# A nanobody against an antibiotic biosynthesis monooxygenase

The nanobody covered a helical stretch of its target, an antibiotic biosynthesis monooxygenase from Alphaproteobacteria, along with a neighboring proline-rich loop. All structures and changes in binding came from computation, not experiment.

Target sequence: MVFEIARLTIDPPRAAEFEAAVAQAESLFRADAGCTGFALQRVEEEAGGYQLVVGWTSIAAHNDVFRATQNFQDWRALAGPFFTEPPQVIHTSTVIGTVSIA

Starting nanobody: QVKLQESGGGLVQPGESLTLSCAVSVRGFNVFETGWYRQAPGKQREMVASIELFGIIFYLDSVKGRFTVSRDNTKNTVKLQMNSLKPEDTAIYYCNAWGFPHRGFLDYWGQGTQVTVSS

Folding the sequences together gives this model.
């Protein structure tokens, strides 16, 4: 199990509209069998900065399976118009401690 | 305006090959991610092959080893070589280019080209 960590940058006046779009898109992720959790976090130090955190059964479940689906196409159509730069994405594994995102 | 025009579709027998081509009339094509998607009747549209920024290539598992995607940034084209075609490859194939040229999100689709592999 891994976490997708996506740093997202949007225009600050559009924050409420962006958050609503991500809320609408949540089901696109959760419908995928590889998705184990979903959260959008606001970066407190940066107006318009966000971190999308998605649990995946594996990196391949995200990159090879989910990204090939209609749901990914729908996600980028919903959220993409808000991004002022390309999302920056890494994957993490928990080495110490416990993290739970449902 | 921006146009993505697919060509090369048609009717073939199982085991035969086709080459799809997409002409992309967009400034700065080299900064777009591009690739091929397909949709069979009653199915969702799925990615077949994509070339991401920095050249990373992805294939749908069922086409790996049979299909090859390539792009030519000087001719603004993207191609899909489809070998060992099977009836399950029957679909409308779409060219796509998307990305963040300059400062905005852009996501362009072609009209599609039919590929039919007889059963």
């Amino acid at each position: 199990m891994v976490f997708e960590i996506a740093r997202l940058t949007i225009d600050p006046p559009r924050a409420a509209e962006f958050e609503a779009a991500v809320a609408q898109a949540e089901s696109l992720f959760r419908a995928d069998a590889g998705c184990t959790g979903f959260a959008l976090q606001r970066v407190e130090e940066e107006a318009g900065g966000y971190q999308l955190v998605v649990g995946w059964t594996s990196i391949a479940a995200h990159n090879d399976v989910f990204r090939a689906t209609q749901n990914f196409q729908d996600w980028r159509a919903l959220a993409g118009p808000f991004f002022t730069e390309p999302p920056q994405v890494i994957h993490t594994s928990t080495v110490i401690g416990t993290v739970s995102i449902a | 305006q921006v146009k993505l025009q697919e060509s090369g579709g048609g009717l073939v027998q199982p085991g035969e090959s086709l080459t799809l081509s997409c002409a992309v009339s967009v400034r700065g094509f080299n900064v777009f991610e591009t690739g091929w998607y397909r949709q069979a009747p009653g199915k969702q549209r799925e990615m077949v092959a994509s070339i991401e920024l920095f050249g990373i290539i992805f294939y749908l598992d069922s086409v790996k080893g049979r299909f090859t995607v390539s792009r030519d940034n000087t001719k603004n084209t993207v191609k899909l070589q489809m070998n060992s075609l099977k009836p399950e490859d029957t679909a409308i194939y779409y060219c796509n280019a998307w990305g963040f040229p300059h400062r905005g999100f852009l996501d362009y689709w072609g009209q599609g080209t039919q590929v039919t592999v007889s059963s």

Numbering is sequential along each chain, and residues are the nanobody's unless called the target's. Initially, the framework lay against the target's Ala68, Gln70 and Gln73, while CDR3 reached from the target's Arg76 to its Pro87. Each mutant was compared with the parent sequence, the best design up to that point.

## CDR3 and the target's Arg76

Trp98 to Ile with Phe105 to Tyr, both in CDR3, had a strongly negative predicted effect. Trp98 had rested on the target's Phe72 and Arg76, and Phe105 on its Arg76, Gly80 and Pro81. The mutant could not be placed reliably, so neither the lost ring nor the added hydroxyl could be singled out.

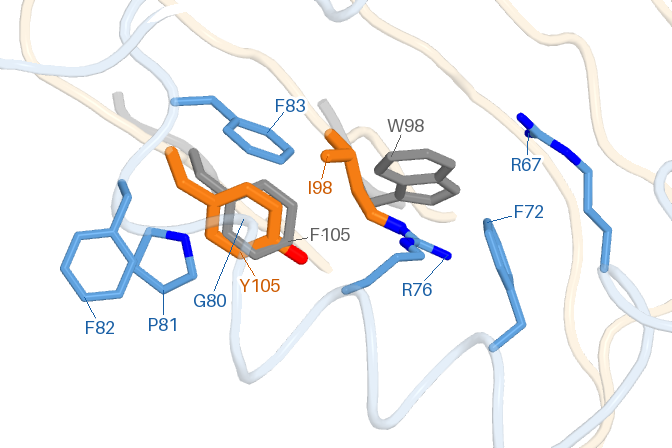
Trp98 to Ile and Phe105 to Tyr near the target's Phe72, Arg76 and Pro81, with old side chains gray, new ones orange and target residues blue. The close-ups each come from a single predicted structure, whose polar contacts are dashed; the text counts only contacts that most of the models share.

Trp98 to Phe, Arg103 to Gly and Leu106 to His, all in CDR3, were together predicted to bind better and became the parent sequence. Phe98 stayed on the target's Arg76 but left its Phe72, Gly103 gave up a marginal contact, and His106 met the target's Pro81, which leucine had not. Glu33 gained a salt bridge to the target's Arg76 as Asn96 lost its hydrogen bond there. The new contacts may have outweighed the losses, which included Phe100's hold on the target's loop.

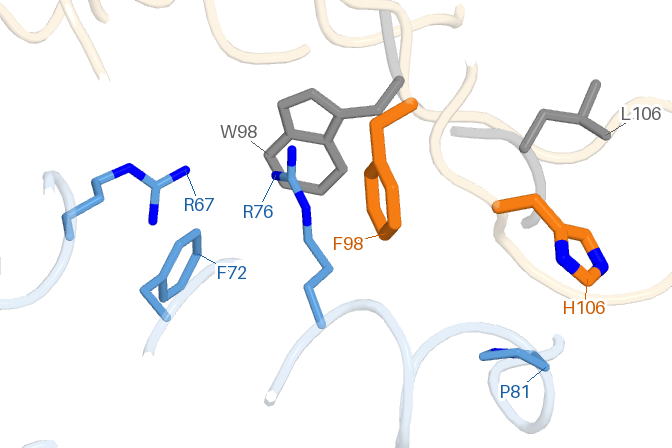
Trp98 to Phe and Leu106 to His beside the target's Phe72, Arg76 and Pro81.

## Around the target's Arg67 and Arg76

A mutant combining Phe58 to Tyr in CDR2 with Asn96 to Gln and Asp107 to Met in CDR3 was predicted to bind far worse. Its placement was uncertain. Phe58 had lain against the target's Asn63 and Arg67, while Asn96 only grazed its Arg76. Neutral methionine could not replace Asp107's salt bridge to that arginine, a plausible cost.

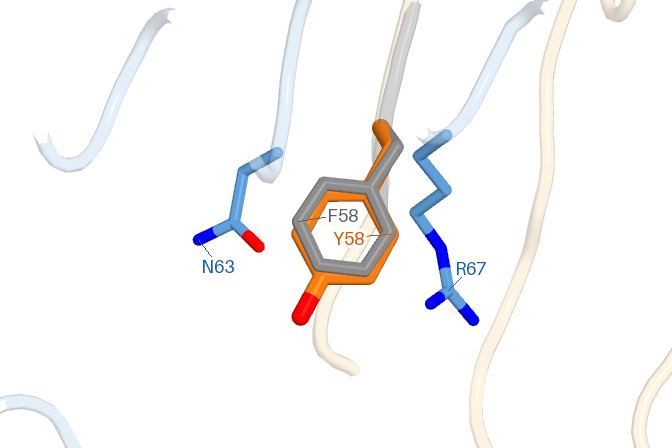
Phe58 to Tyr by the target's Asn63 and Arg67, with the mutant laid onto the earlier pose.

For Glu33 to Trp in CDR1, with Phe98 to Glu and Phe105 to Leu, the predicted effect was sharply negative. No dependable binding geometry emerged. The edits removed the carboxylate bridging the target's Arg67 and Arg76, the ring on its Arg76, and the ring now spanning its Gly80, Phe83, Glu85 and Pro86.

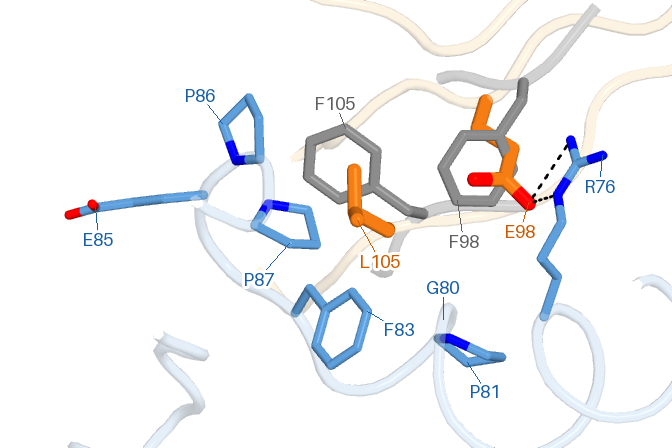
Phe98 to Glu and Phe105 to Leu near the target's Arg76, Gly80, Phe83 and Pro86.

Glu52 to Lys and Leu53 to Asp in CDR2, with Phe100 to Leu in CDR3, gave a mutant predicted to bind worse. Lysine lost Glu52's salt bridge to the target's Arg67, aspartate lost Leu53's nonpolar contact with the target's Pro86, and position 100 remained peripheral. Framework Arg45 also loosened from the target's Gln73. New contacts by Met47 and Phe58 apparently did not compensate.

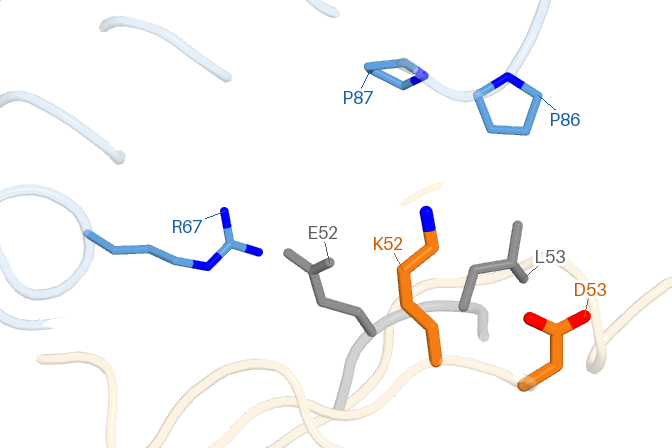
Glu52 to Lys and Leu53 to Asp near the target's Arg67, Pro86 and Pro87.

## CDR1, CDR3 and the proline-rich loop

The predicted effect of Gly28 to Leu with Phe29 to Ser, in CDR1, was strongly positive, and both edits entered the parent sequence. Neither position touched the target consistently, before or after. Nearby Phe32, however, settled on the target's Pro86 as Leu53 left it. A reshaped CDR1 may have been responsible, though contacts alone did not explain so large a gain.

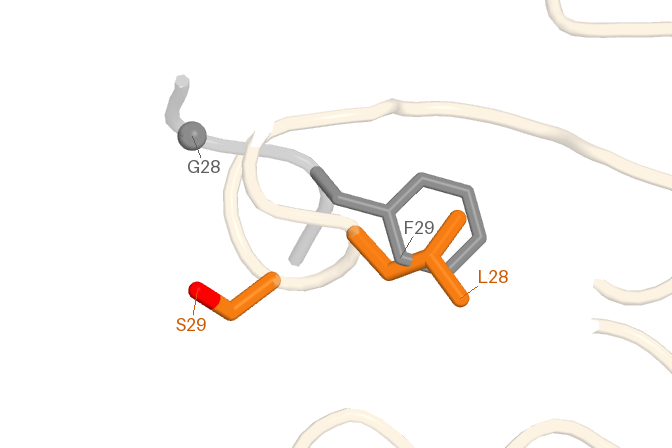
Gly28 to Leu and Phe29 to Ser, with the old binder laid onto the new pose and no target residue close enough to draw.

With Phe105 to Leu and His106 to Val, the nanobody was predicted to bind much worse. Yet Leu105 met the same target residues as phenylalanine and added a backbone hydrogen bond to the target's Gly80, while Val106 stayed on the target's Pro81. The contacts left the loss unexplained, although flat rings might fit this surface more closely than branched side chains.

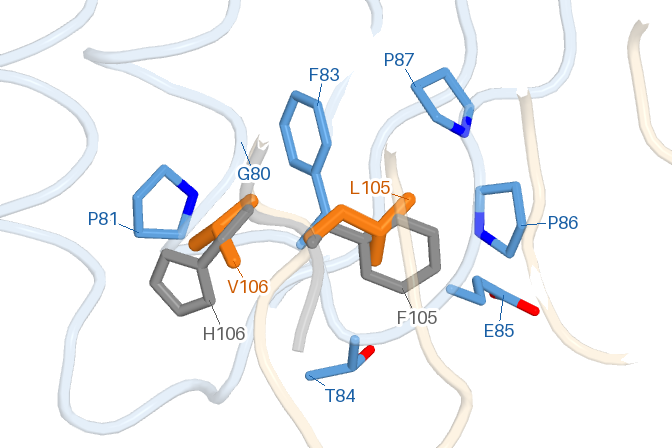
Phe105 to Leu and His106 to Val against the target's Gly80, Pro81, Phe83 and Pro86.

## CDR2 and CDR3 across the helical stretch

Ser50 to Tyr and Phe58 to Tyr in CDR2, with Phe98 back to Trp, had a large negative predicted effect. Position 50 still only brushed the target's Arg67, and Tyr58 withdrew from it. Trp98 kept the target's Arg76 and reached its Phe83 and Pro87, but framework Tyr37, Gln44 and Arg45 lost contacts with the target's Arg76, Gln70 and Gln73, respectively. The added bulk may have shifted the nanobody.

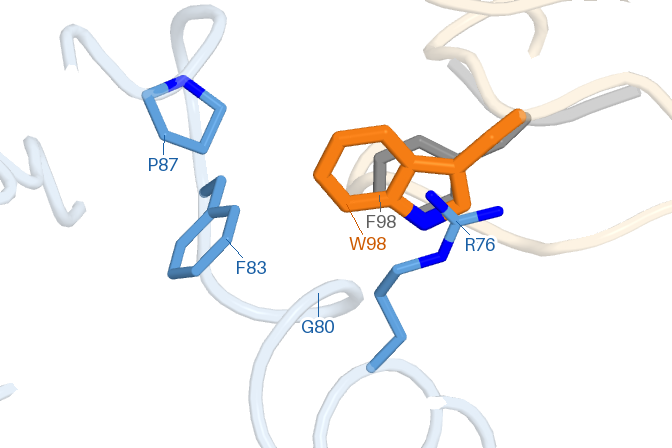
Phe98 to Trp among the target's Arg76, Gly80, Phe83 and Pro87.

Ser50 to Gly, Phe58 to Pro and Phe105 to Leu were likewise predicted to bind far worse. Gly50 made no lasting contact, Pro58 traded the target's Arg67 for its Asp64, and Leu105 kept the target's Phe83 and bonded to its Gly80 backbone but lost its Glu85 and Pro86. Arg45's hydrogen bonds to the target's Gln73 also disappeared. The smaller side chains probably covered the surface less well.

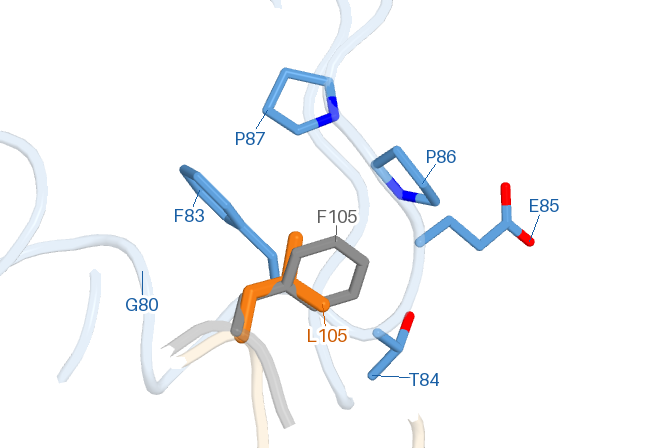
Phe105 to Leu by the target's Gly80, Phe83, Glu85 and Pro86.

Changing Phe58 to Trp, Phe105 to Gln and His106 to Leu produced a strongly negative predicted effect. The model could not settle on a placement. The edits enlarged the ring by the target's Arg67, put a polar amide where a ring had met its Phe83 and Pro86, and removed the ring on its Pro81.

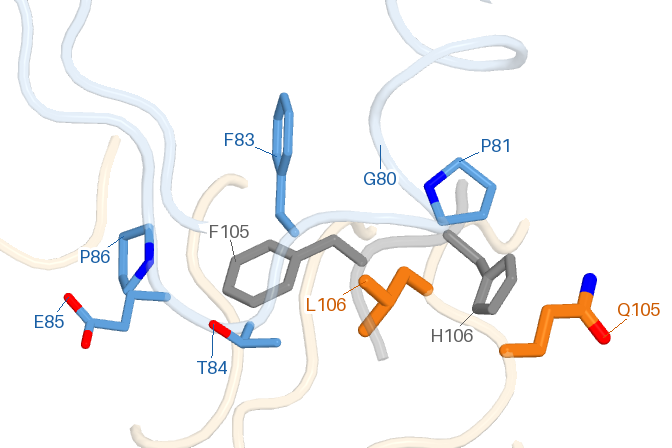
Phe105 to Gln and His106 to Leu near the target's Pro81, Phe83 and Pro86, with the mutant laid onto the earlier pose.

The mutant carrying Phe58 to Ile and His106 to Asp was predicted to bind much worse. It too lacked a trustworthy pose. Isoleucine offered no flat face to the target's Asn63 and Arg67, and a charged aspartate seemed a poor partner for the target's Pro81.

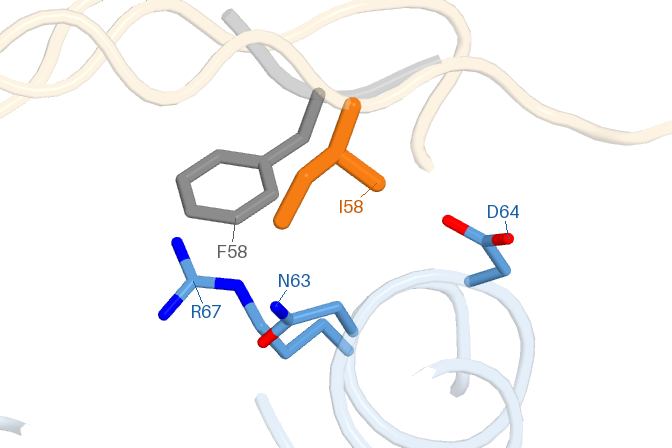
Phe58 to Ile beside the target's Asn63, Asp64 and Arg67.

## The aromatic contacts and their neighbors

For Phe32 to Asn, Phe98 to Glu and Phe105 to Tyr, the predicted effect was heavily negative. Its orientation on the target was unresolved. Phe32 had covered the target's Pro86 and Pro87, Phe98 its Arg76 and Gly80, and Phe105 its loop. Making all three more polar probably weakened this packing, even though glutamate could in principle pair with arginine.

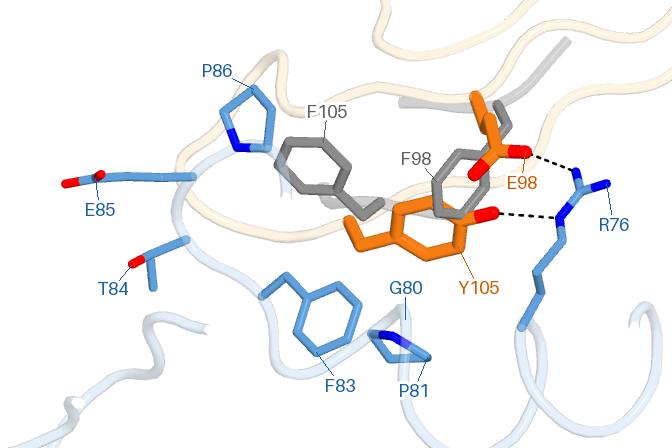
Phe98 to Glu and Phe105 to Tyr near the target's Arg76, Gly80, Phe83 and Pro86.

Glu33 to Asp, Phe58 to Met and Phe105 to Tyr yielded a nanobody predicted to bind far worse. Each new residue kept its predecessor's partners, including the salt bridges from position 33 to the target's Arg67 and Arg76. However, Tyr37, Gln44 and Arg45 again lost contacts along the helical stretch, suggesting that even modest edits could unsettle the framework.

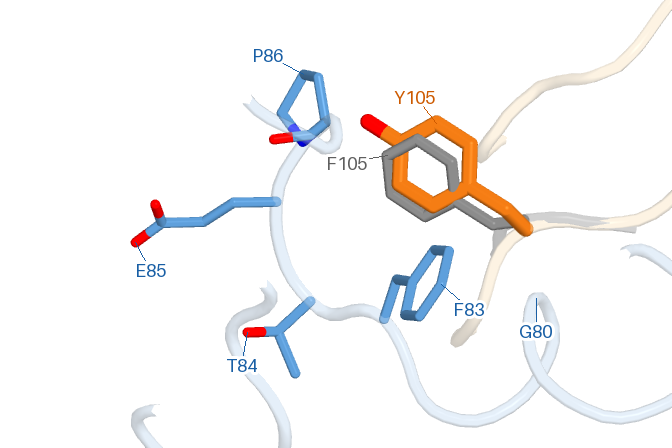
Phe105 to Tyr against the target's Gly80, Phe83, Glu85 and Pro86.

Ile57 to Thr in CDR2, with Pro101 to Arg and His102 to Asn in CDR3, had a positive predicted effect and gave the next parent sequence. None of these positions held a stable contact before or after. Phe100 gained the target's Thr84 and Phe105 formed a backbone hydrogen bond to the target's Gly80, while Glu52 lost its salt bridge to the target's Arg67. The benefit was presumably indirect, perhaps through CDR3's shape.

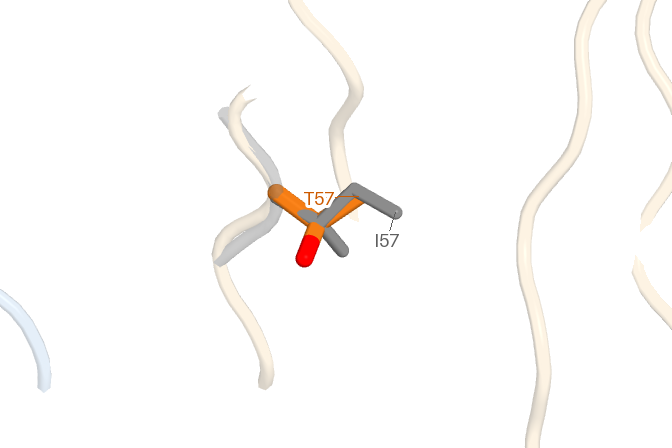
Ile57 to Thr, with no target residue near enough to draw.

Together, Phe58 to Ile, Phe105 to Trp and Asp107 to Glu were predicted to bind far worse. No reliable complex was obtained. Besides removing the ring by the target's Arg67, the edits may have crowded the target's loop or misaligned the salt bridge to its Arg76.

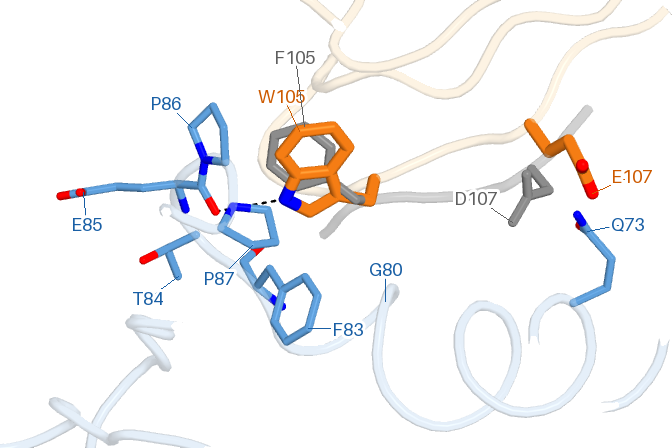
Phe105 to Trp and Asp107 to Glu near the target's Gln73, Gly80, Phe83 and Pro86.

The predicted effect of Phe98 to Val with Phe105 to Leu was strongly negative. Val98 still touched the target's Arg76, but Leu105 retained only the target's Gly80 and Phe83. Phe100 picked up the vacated contacts with the target's Glu85 and Pro86, apparently without making up for the lost rings.

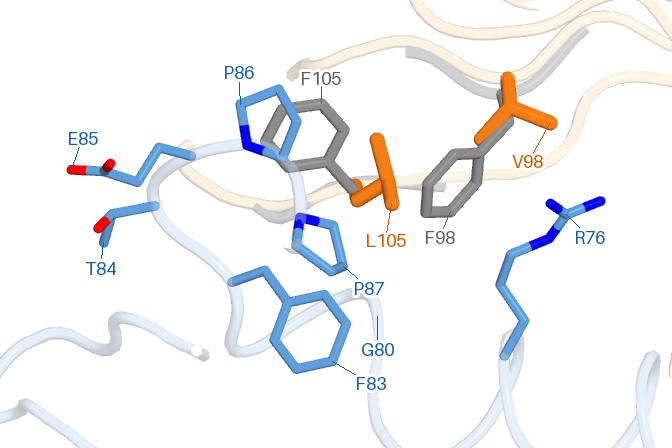
Phe98 to Val and Phe105 to Leu by the target's Arg76, Phe83, Glu85 and Pro86.

## The whole interface

The best design carried Leu28, Ser29, Thr57, Phe98, Arg101, Asn102, Gly103 and His106. It was predicted to bind far better than the starting nanobody, with a confidently modelled interface.

Final nanobody: QVKLQESGGGLVQPGESLTLSCAVSVRLSNVFETGWYRQAPGKQREMVASIELFGITFYLDSVKGRFTVSRDNTKNTVKLQMNSLKPEDTAIYYCNAFGFRNGGFHDYWGQGTQVTVSS

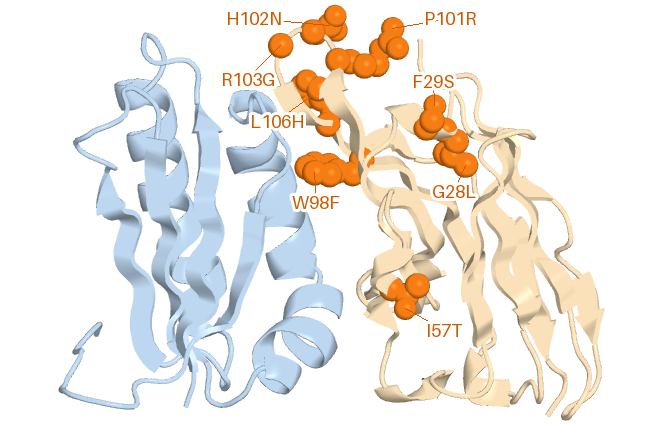
The final complex, with the target pale blue, the nanobody pale orange and side chains that differ from the start as orange spheres.

The predictions favored acidic side chains facing the target's arginines: Glu33 for Arg67 and Arg76, and Asp107 for Arg76. They also favored flat rings, with Phe58 on the target's Asn63 and Arg67, Phe98 on its Arg76, His106 on its Pro81, Phe32 on its Pro86, and Phe105 across its Gly80, Phe83, Glu85 and Pro86. Framework Tyr37, Gln44, Arg45 and Met47 held the target's Ala68, Gln70 and Gln73, while Lys64 paired with the target's Asp64 despite the like charge of nearby Asp61.

The predictions argued against replacing Phe58 or Phe105, even conservatively, against nonaromatic residues at position 98, and against loosening the framework's hydrogen bonds. Because edits always came in groups, these preferences remained inferences. The predictions favored keeping this core intact and varying the noncontacting loop positions around it.